Biochemist: The target is a site-specific integrase from Planktomarina, possibly just one domain of it. Its site spans helices and loops, mixing many basic side chains with aromatic ones.

Target sequence: MTNITNFLNKHAAYIWDTTDLHHKESTAKLKVFLDFGDNADKRLDEISGADILDFCRWLKETRGISDNTINHYRSALSKFFNYVKDYLDLPKIPNIKFVKVKNQRVRFYSRSEVKQIREYLAGHKHAWLLPMFNIGMNTGMRLSEILRVRQKDVVFINDVRHVRLTHTKNGDRRNVPLSDDAFNAFEALNWNAEAMFVEGAHYYAWKNIRLNICDGDKSAVFHCTRHTAATVMANEMNINHLLIGAMLGHKDPSSTMKYVHTNPNTMGAIAARLADIINS

Starting minibinder: MRYEDDDDQPVDLDLNIPRERHIYELALRVFPDWSARDFVFDSREEFEFFEAPLKRKFGDEFDR

In silico complex, binder last:
Amino acid sequence: MTNITNFLNKHAAYIWDTTDLHHKESTAKLKVFLDFGDNADKRLDEISGADILDFCRWLKETRGISDNTINHYRSALSKFFNYVKDYLDLPKIPNIKFVKVKNQRVRFYSRSEVKQIREYLAGHKHAWLLPMFNIGMNTGMRLSEILRVRQKDVVFINDVRHVRLTHTKNGDRRNVPLSDDAFNAFEALNWNAEAMFVEGAHYYAWKNIRLNICDGDKSAVFHCTRHTAATVMANEMNINHLLIGAMLGHKDPSSTMKYVHTNPNTMGAIAARLADIINS
Amino acid sequence: MRYEDDDDQPVDLDLNIPRERHIYELALRVFPDWSARDFVFDSREEFEFFEAPLKRKFGDEFDR
Repeated sequence: MTNITNFLNKHAAYIWDTTDLHHKESTAKLKVFLDFGDNADKRLDEISGADILDFCRWLKETRGISDNTINHYRSALSKFFNYVKDYLDLPKIPNIKFVKVKNQRVRFYSRSEVKQIREYLAGHKHAWLLPMFNIGMNTGMRLSEILRVRQKDVVFINDVRHVRLTHTKNGDRRNVPLSDDAFNAFEALNWNAEAMFVEGAHYYAWKNIRLNICDGDKSAVFHCTRHTAATVMANEMNINHLLIGAMLGHKDPSSTMKYVHTNPNTMGAIAARLADIINS
Repeated sequence: MRYEDDDDQPVDLDLNIPRERHIYELALRVFPDWSARDFVFDSREEFEFFEAPLKRKFGDEFDR
């Protein structure tokens, strides 16, 4: 039987997507698995579901790795062993049991936190931080997207301002509608947030926000502006999740589902509203 | 089970990965009063954006 390390080195480019990021990340995760215990010394058909379970427990309990990241390890292992199965005509792969991450709550900012964050940023020495926060809250855009926006990216669709965005990785485009508040925030950044951006300054600002406003919650980061916008749209405005996904640039509609809570009271209100419309 | 398209989950800096540990160590030279909990990224793209200044500053050492 072929040694796992030799097989991995020979076949990695055929197992995973050939994009540099995906291929390199998955190969690195496999190497961490092989460095655990005696996995590197085993034959390809000797790796069991128990070996994978022990590795995942070690990642979580000893190395403090989040369930989301452990599922990325599971995904890399699953693709690897499916390739091994087909290459060697094995009857099955080791059992790999994914953990559903959607049970983990999405961190978003409360209205009290938003008010306190705005007050803090309004007094901050880096005046560009407040308009950046406001853009995130009003559009759900990623930090990297905000930094790339220029005035030339503004288009009018049905007399409403939008920003055209391209996802850098795969060239996907989306149009993000701009409220007056979002437009004014971009104006304050002279439509070139990147030119005002000081590397590290927002990380230090958010370190203080976590400590002084968010009770030391490590998950309170700039990206929570996007989580907050999505959560408000889904649960307070009752916007269709496919539309929210389109605004956020989700390729997979299931990515938007983490913001959607199916509330029994909401379902009752739907039935009542349907009856009102149909029977009027 | 696929997590490949979930770009709205925070990305951990995984110090089990030698490359990510190296990046962490270089980042501490730029941000000397940071700890591991300060390296939280909102997507893979944000992580790449974080890396770019390190690449410019450290050159060949960044690629080690």

Structural biologist: The structures and binding effects are all model predictions, so experiments might show something different. Each mutant is compared with the parent sequence, meaning the best design up to that point.

Biochemist: Up, down or flat: how does D14→S affect binding?

Structural biologist: Far down, by prediction. In the parent, this loop aspartate rests against the target's Y73 and hydrogen-bonds to it. Serine is shorter and uncharged, so it may not sustain that interaction, but the mutant cannot be placed reliably.

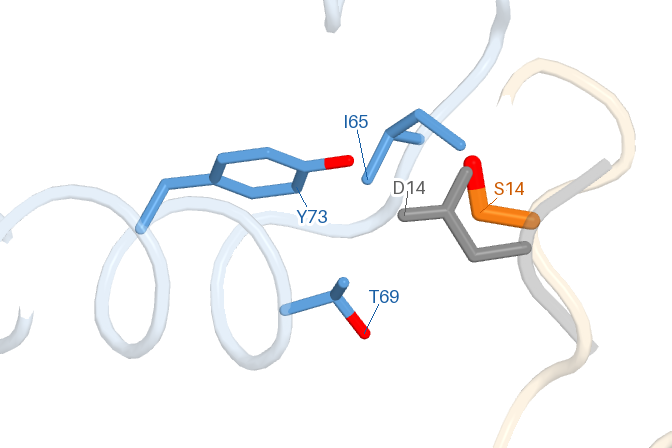
D14→S overlaid on the parent's pose, with the old side chain gray, the new one orange, and target residues I65, T69 and Y73 blue. Throughout, dashed lines are the polar contacts of just the one model drawn; some don't hold up in repeat predictions, and the text doesn't count them.

Biochemist: Should I prioritize D33→L when choosing binders to make?

Structural biologist: No, predicted binding falls. The loop aspartate hydrogen-bonds to target Y204 and, through its backbone, to K207. The leucine mutant has no dependable pose; perhaps a bulky, greasy group suits this spot poorly.

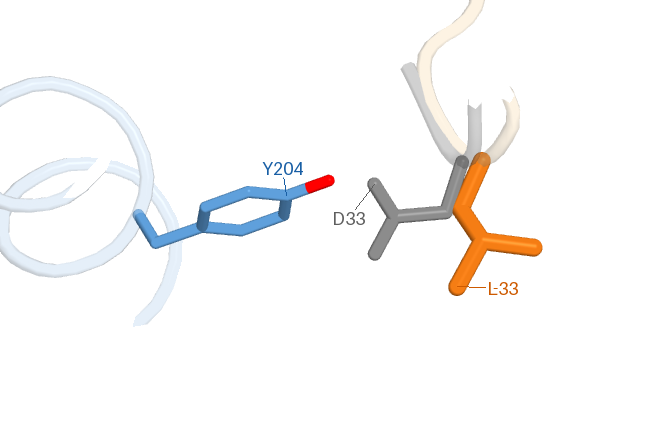
D33→L beside target Y204.

Biochemist: Does D33→G strengthen binding?

Structural biologist: No, modelled binding stays about the same, and the parent stands. Glycine makes no lasting contact, while binder P10 gains a backbone hydrogen bond to target N68 and binder W34 meets target K207. The aspartate seems dispensable, so leucine's problem is probably what it adds.

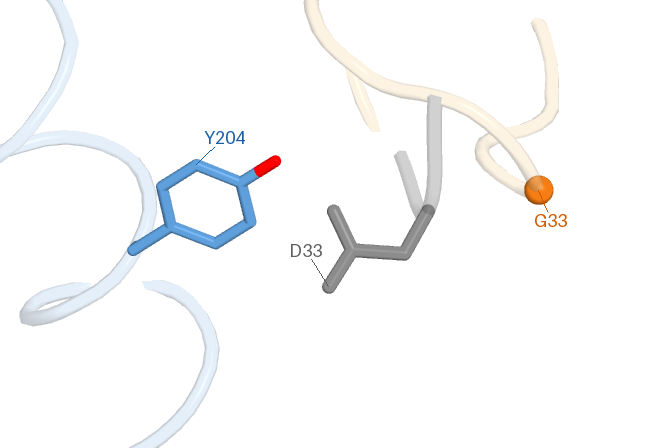
D33→G beside target Y204.

Biochemist: Is E48→Q up, down or flat?

Structural biologist: Flat in the predictions, so it isn't kept. Neither side chain holds on to the target from this position in the second helix, which may be why removing the charge matters little.

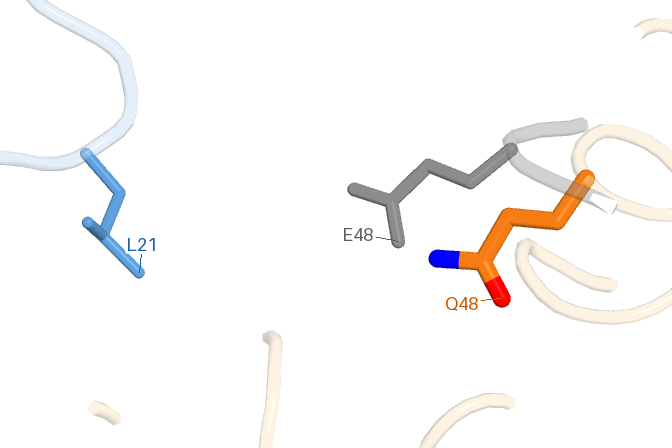
E48→Q with target L21.

Biochemist: Does Y3→F deserve priority?

Structural biologist: Not particularly; computed binding is essentially unchanged. The first-strand tyrosine lies against target N71, H72 and F98, and phenylalanine gives that up. New contacts, from binder D6 to target S255 and binder F31 to target Y203, may compensate.

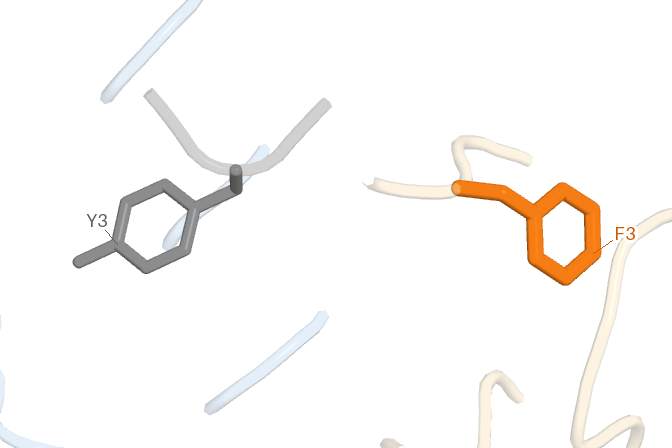
Y3→F, with the parent overlaid on the new pose and no target residue near enough to draw.

Biochemist: Does P53→F make binding stronger?

Structural biologist: Yes, it is predicted to. Proline in the second helix touches only target E199, whereas phenylalanine also reaches G200 and Y203. The ring covers more surface, and removing proline may steady the helix. Elsewhere, binder D42 bonds to target H227, and binder E48 pairs with target K169. This becomes the parent sequence.

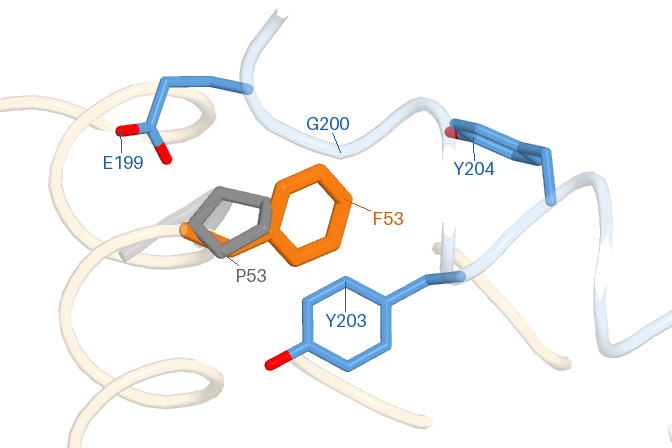
P53→F near target E199, G200, Y203 and Y204, with the earlier binder overlaid on the new pose.

Biochemist: Which way does E4→F/R44→N/E45→D move binding?

Structural biologist: Up, in the model. On the first strand, E4 only grazes target H72 and S75, while F4 sits against H223. In the second helix, N44 replaces a salt bridge to target E25 with a hydrogen bond, and D45 trades contacts with target R142 and S144 for salt bridges to R148 and K169. The binder also repositions, letting its D5 bond to target N68 and H72. No single mutation can take the credit, and all three carry forward.

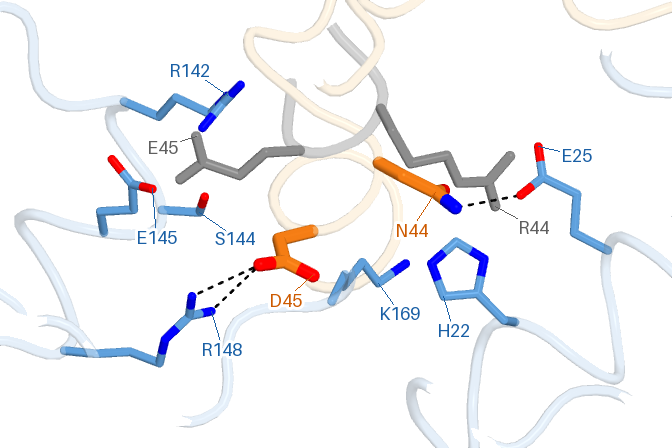
R44→N/E45→D among target H22, E25, R142, S144, E145, R148 and K169.

Biochemist: Should I prioritize D8→F?

Structural biologist: No, predicted binding falls sharply. This second-strand aspartate forms a salt bridge with target R226 and hydrogen bonds with H223, H250 and Y259. Phenylalanine instead leans on target H227, S255, K258 and Y259 in an altered pose. A ring apparently cannot replace a carboxylate in that polar network.

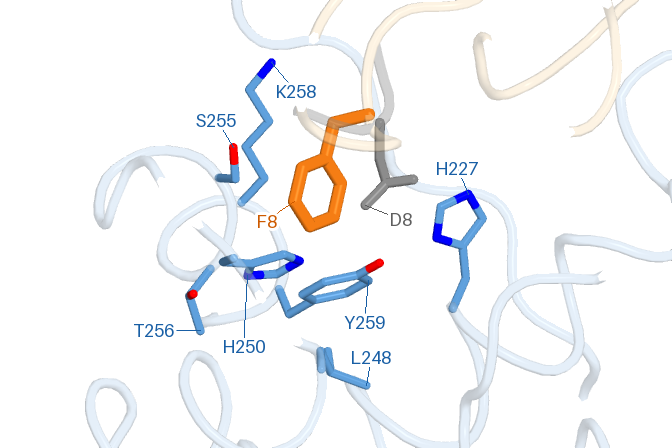
D8→F among target H227, L248, H250, S255, T256, K258 and Y259.

Biochemist: Does S43→Q/F50→W/F53→Y strengthen binding?

Structural biologist: No, it is expected to weaken it. Loop residue 43 exchanges a hydrogen bond to target S144 for packing against R142. In the second helix, W50 still meets target Y203, and Y53 touches G200 as well as E199. The lost bond could matter, but these mutations' effects can't be separated.

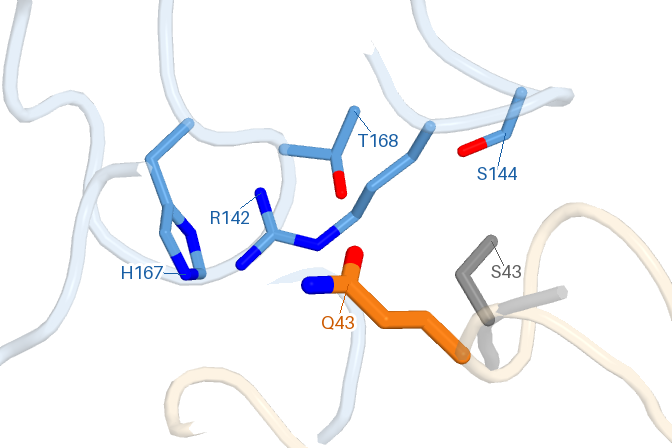
S43→Q with target R142, S144, H167 and T168.

Biochemist: Up, down or flat for R37→D?

Structural biologist: Up, by prediction. The loop arginine has no stable partner, whereas aspartate forms a salt bridge with target K218. Reversing the charge plausibly turns an unfavorable neighbor into an attractive one. Binder Y3 loses its bond to target E25, yet this mutant becomes the parent.

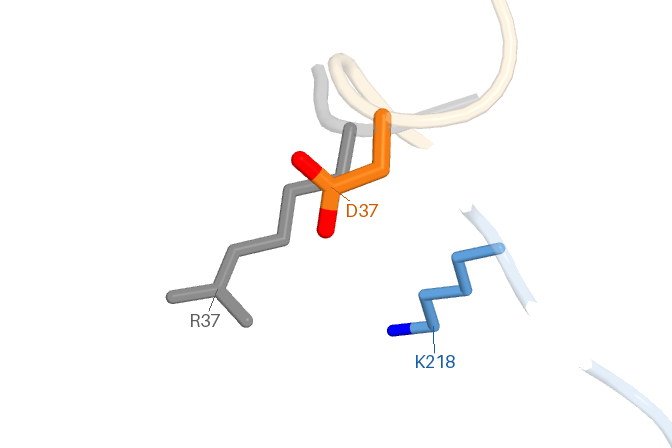
R37→D beside target K218.

Biochemist: Is D42→E one to prioritize?

Structural biologist: No, computed binding falls. The loop aspartate nestles against target R142, L143 and H223, hydrogen-bonding to H223 and the L143 backbone. Glutamate still bonds to H223 but loses the L143 bond and the R142 contact. With the charge unchanged, extra length is the likely problem.

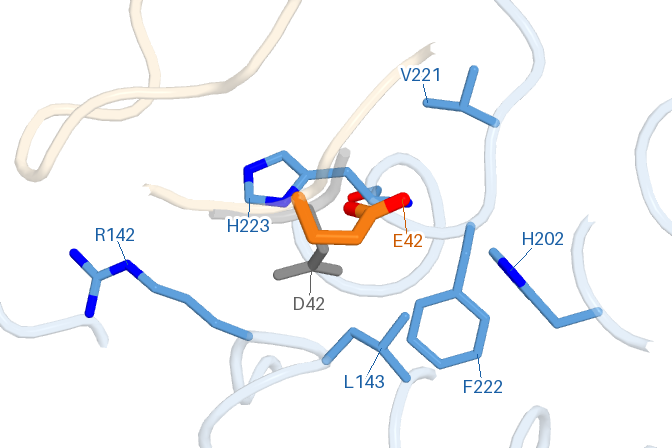
D42→E among target R142, L143, H202, V221, F222 and H223.

Biochemist: Does D5→Y tighten binding?

Structural biologist: No, predicted binding gets much weaker. The first-strand aspartate hydrogen-bonds to target N68 and H72; tyrosine merely rests against H22 and H72. The binder moves, and its F4 and D6 lose their respective contacts with target H223 and H167. The large ring seems to disturb this whole stretch.

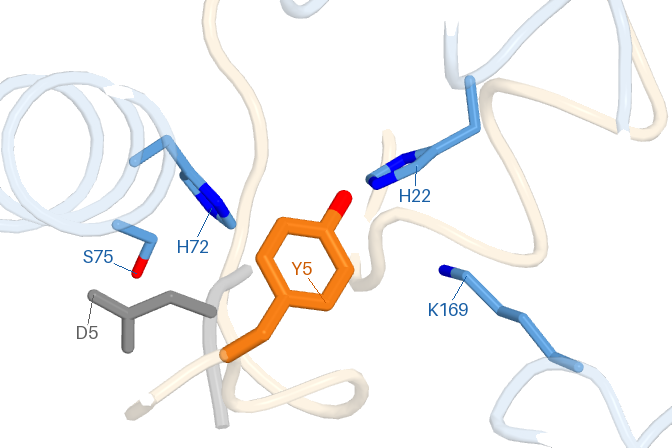
D5→Y near target H22, H72, S75 and K169, with the parent overlaid on the new pose.

Biochemist: And W34→L: up, down or flat?

Structural biologist: Up, as modelled, and it joins the parent sequence. Both loop side chains lie against target Y203 and Y204, so their own contacts don't explain the gain. The smaller leucine may let neighbors settle closer, since binder D33 now packs against target Y204 and binder F39 against Y203.

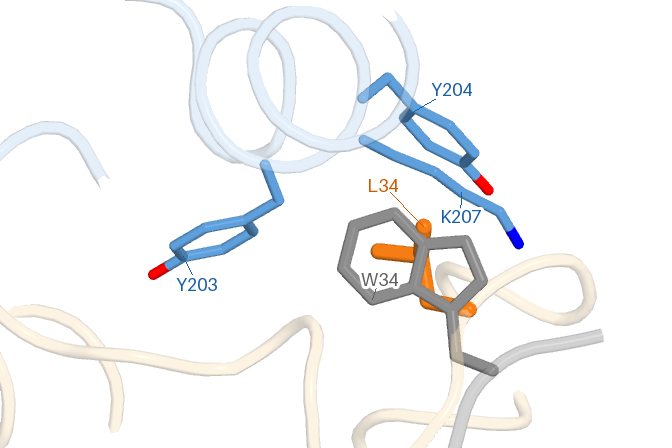
W34→L with target Y203, Y204 and K207.

Biochemist: Should V11→K move up my list?

Structural biologist: There is no particular reason; expected binding is about the same, and valine stays. It sits against target H72 from the second strand, while lysine only brushes E25. Binder D5 loses its bonds to target N68 and H72, perhaps offset by bonds from binder D14 and N16 to target Y73 and R63.

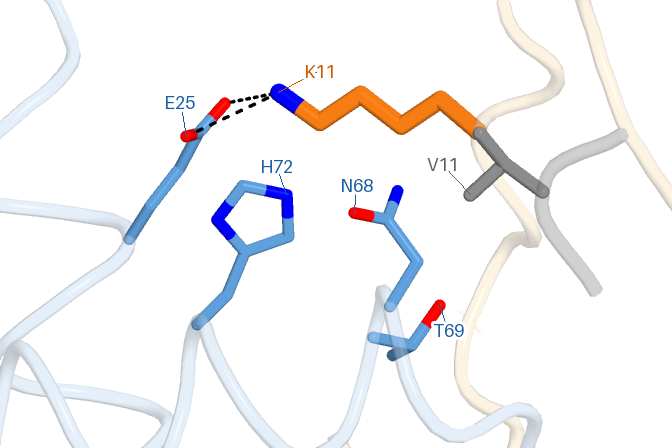
V11→K with target E25, N68, T69 and H72.

Biochemist: Does F31→W strengthen binding?

Structural biologist: No, predicted binding stays about level, so phenylalanine remains. From this loop, either ring covers target E199, G200 and Y204, and the larger one finds no new partner.

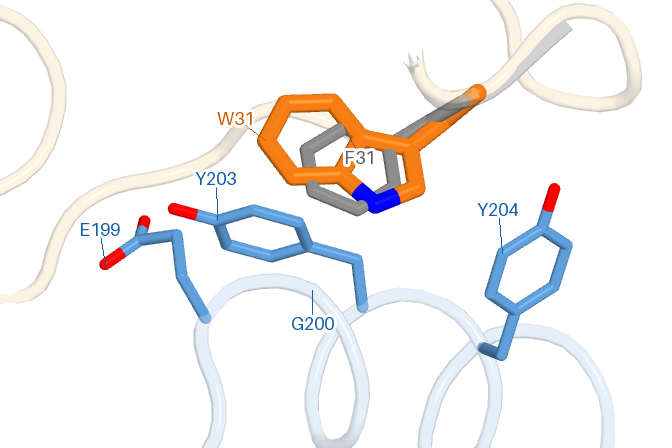
F31→W with target E199, G200, Y203 and Y204.

Biochemist: Does D7→P send binding up or down, or leave it flat?

Structural biologist: Far down, in the predictions. The loop aspartate hydrogen-bonds to the backbone of target K251 and D252, and its own backbone bonds to K258. Proline keeps only the contact with target S255, and the binder sits differently. Lacking both a carboxylate and a backbone NH, and restricting the loop's shape, proline probably cannot support that arrangement.

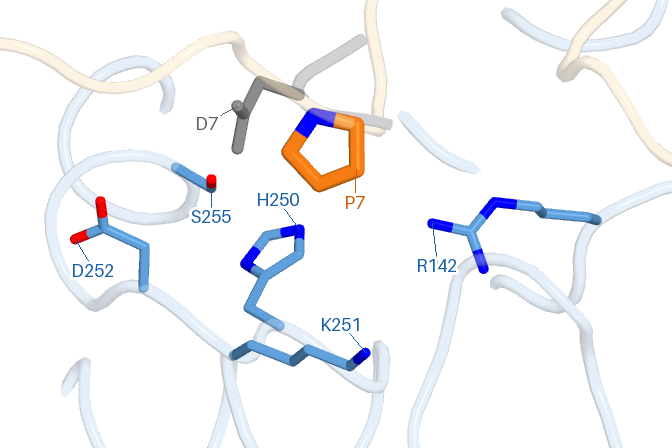
D7→P among target R142, H250, K251, D252 and S255.

Biochemist: Which design ranks best overall?

Structural biologist: The one carrying E4→F/W34→L/R37→D/R44→N/E45→D/P53→F. It is predicted to bind far better than the start, with a confidently modelled interface.

Its sequence: MRYFDDDDQPVDLDLNIPRERHIYELALRVFPDLSADDFVFDSNDEFEFFEAFLKRKFGDEFDR

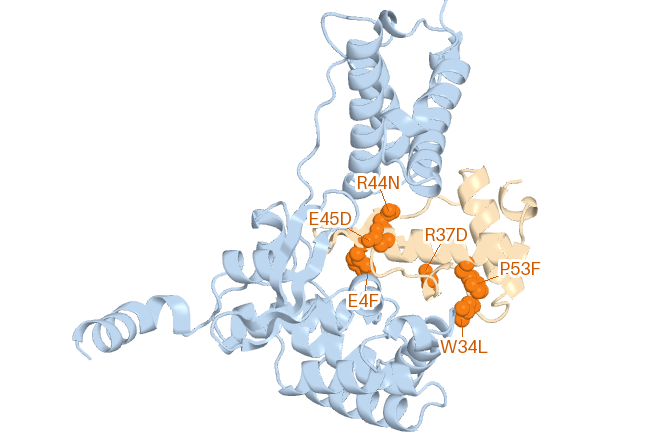
The final complex, with the target pale blue, the binder pale orange, and side chains that differ from the start as orange spheres.

Biochemist: So what does this target want from a binder?

Structural biologist: The predictions favor well-placed aspartates. Binder D5 bonds to target N68 and H72, D7 to the backbone of target K251 and D252, and D8 to target R142, H223, R226 and H250. Binder D42 suits the spot beside target L143 better than glutamate does, and D37 pairs with target K218. Keep binder D14 too, which ends up paired with target R63.

They also favor hydrophobic cover over target E199, G200, Y203 and Y204: an aromatic ring at binder position 31, leucine over tryptophan at 34, and phenylalanine over proline at 53. Binder F4, N44 and D45 are supported only as a set, while positions 3, 11 and 48 tolerate the mutations discussed.

The predictions argue against aromatic rings at binder positions 5 and 8, proline at 7, serine at 14, leucine at 33, and the combination S43→Q/F50→W/F53→Y. They favor keeping short acidic side chains at the basic and polar sites, with hydrophobic groups sized to fit around the target's Y203 and Y204.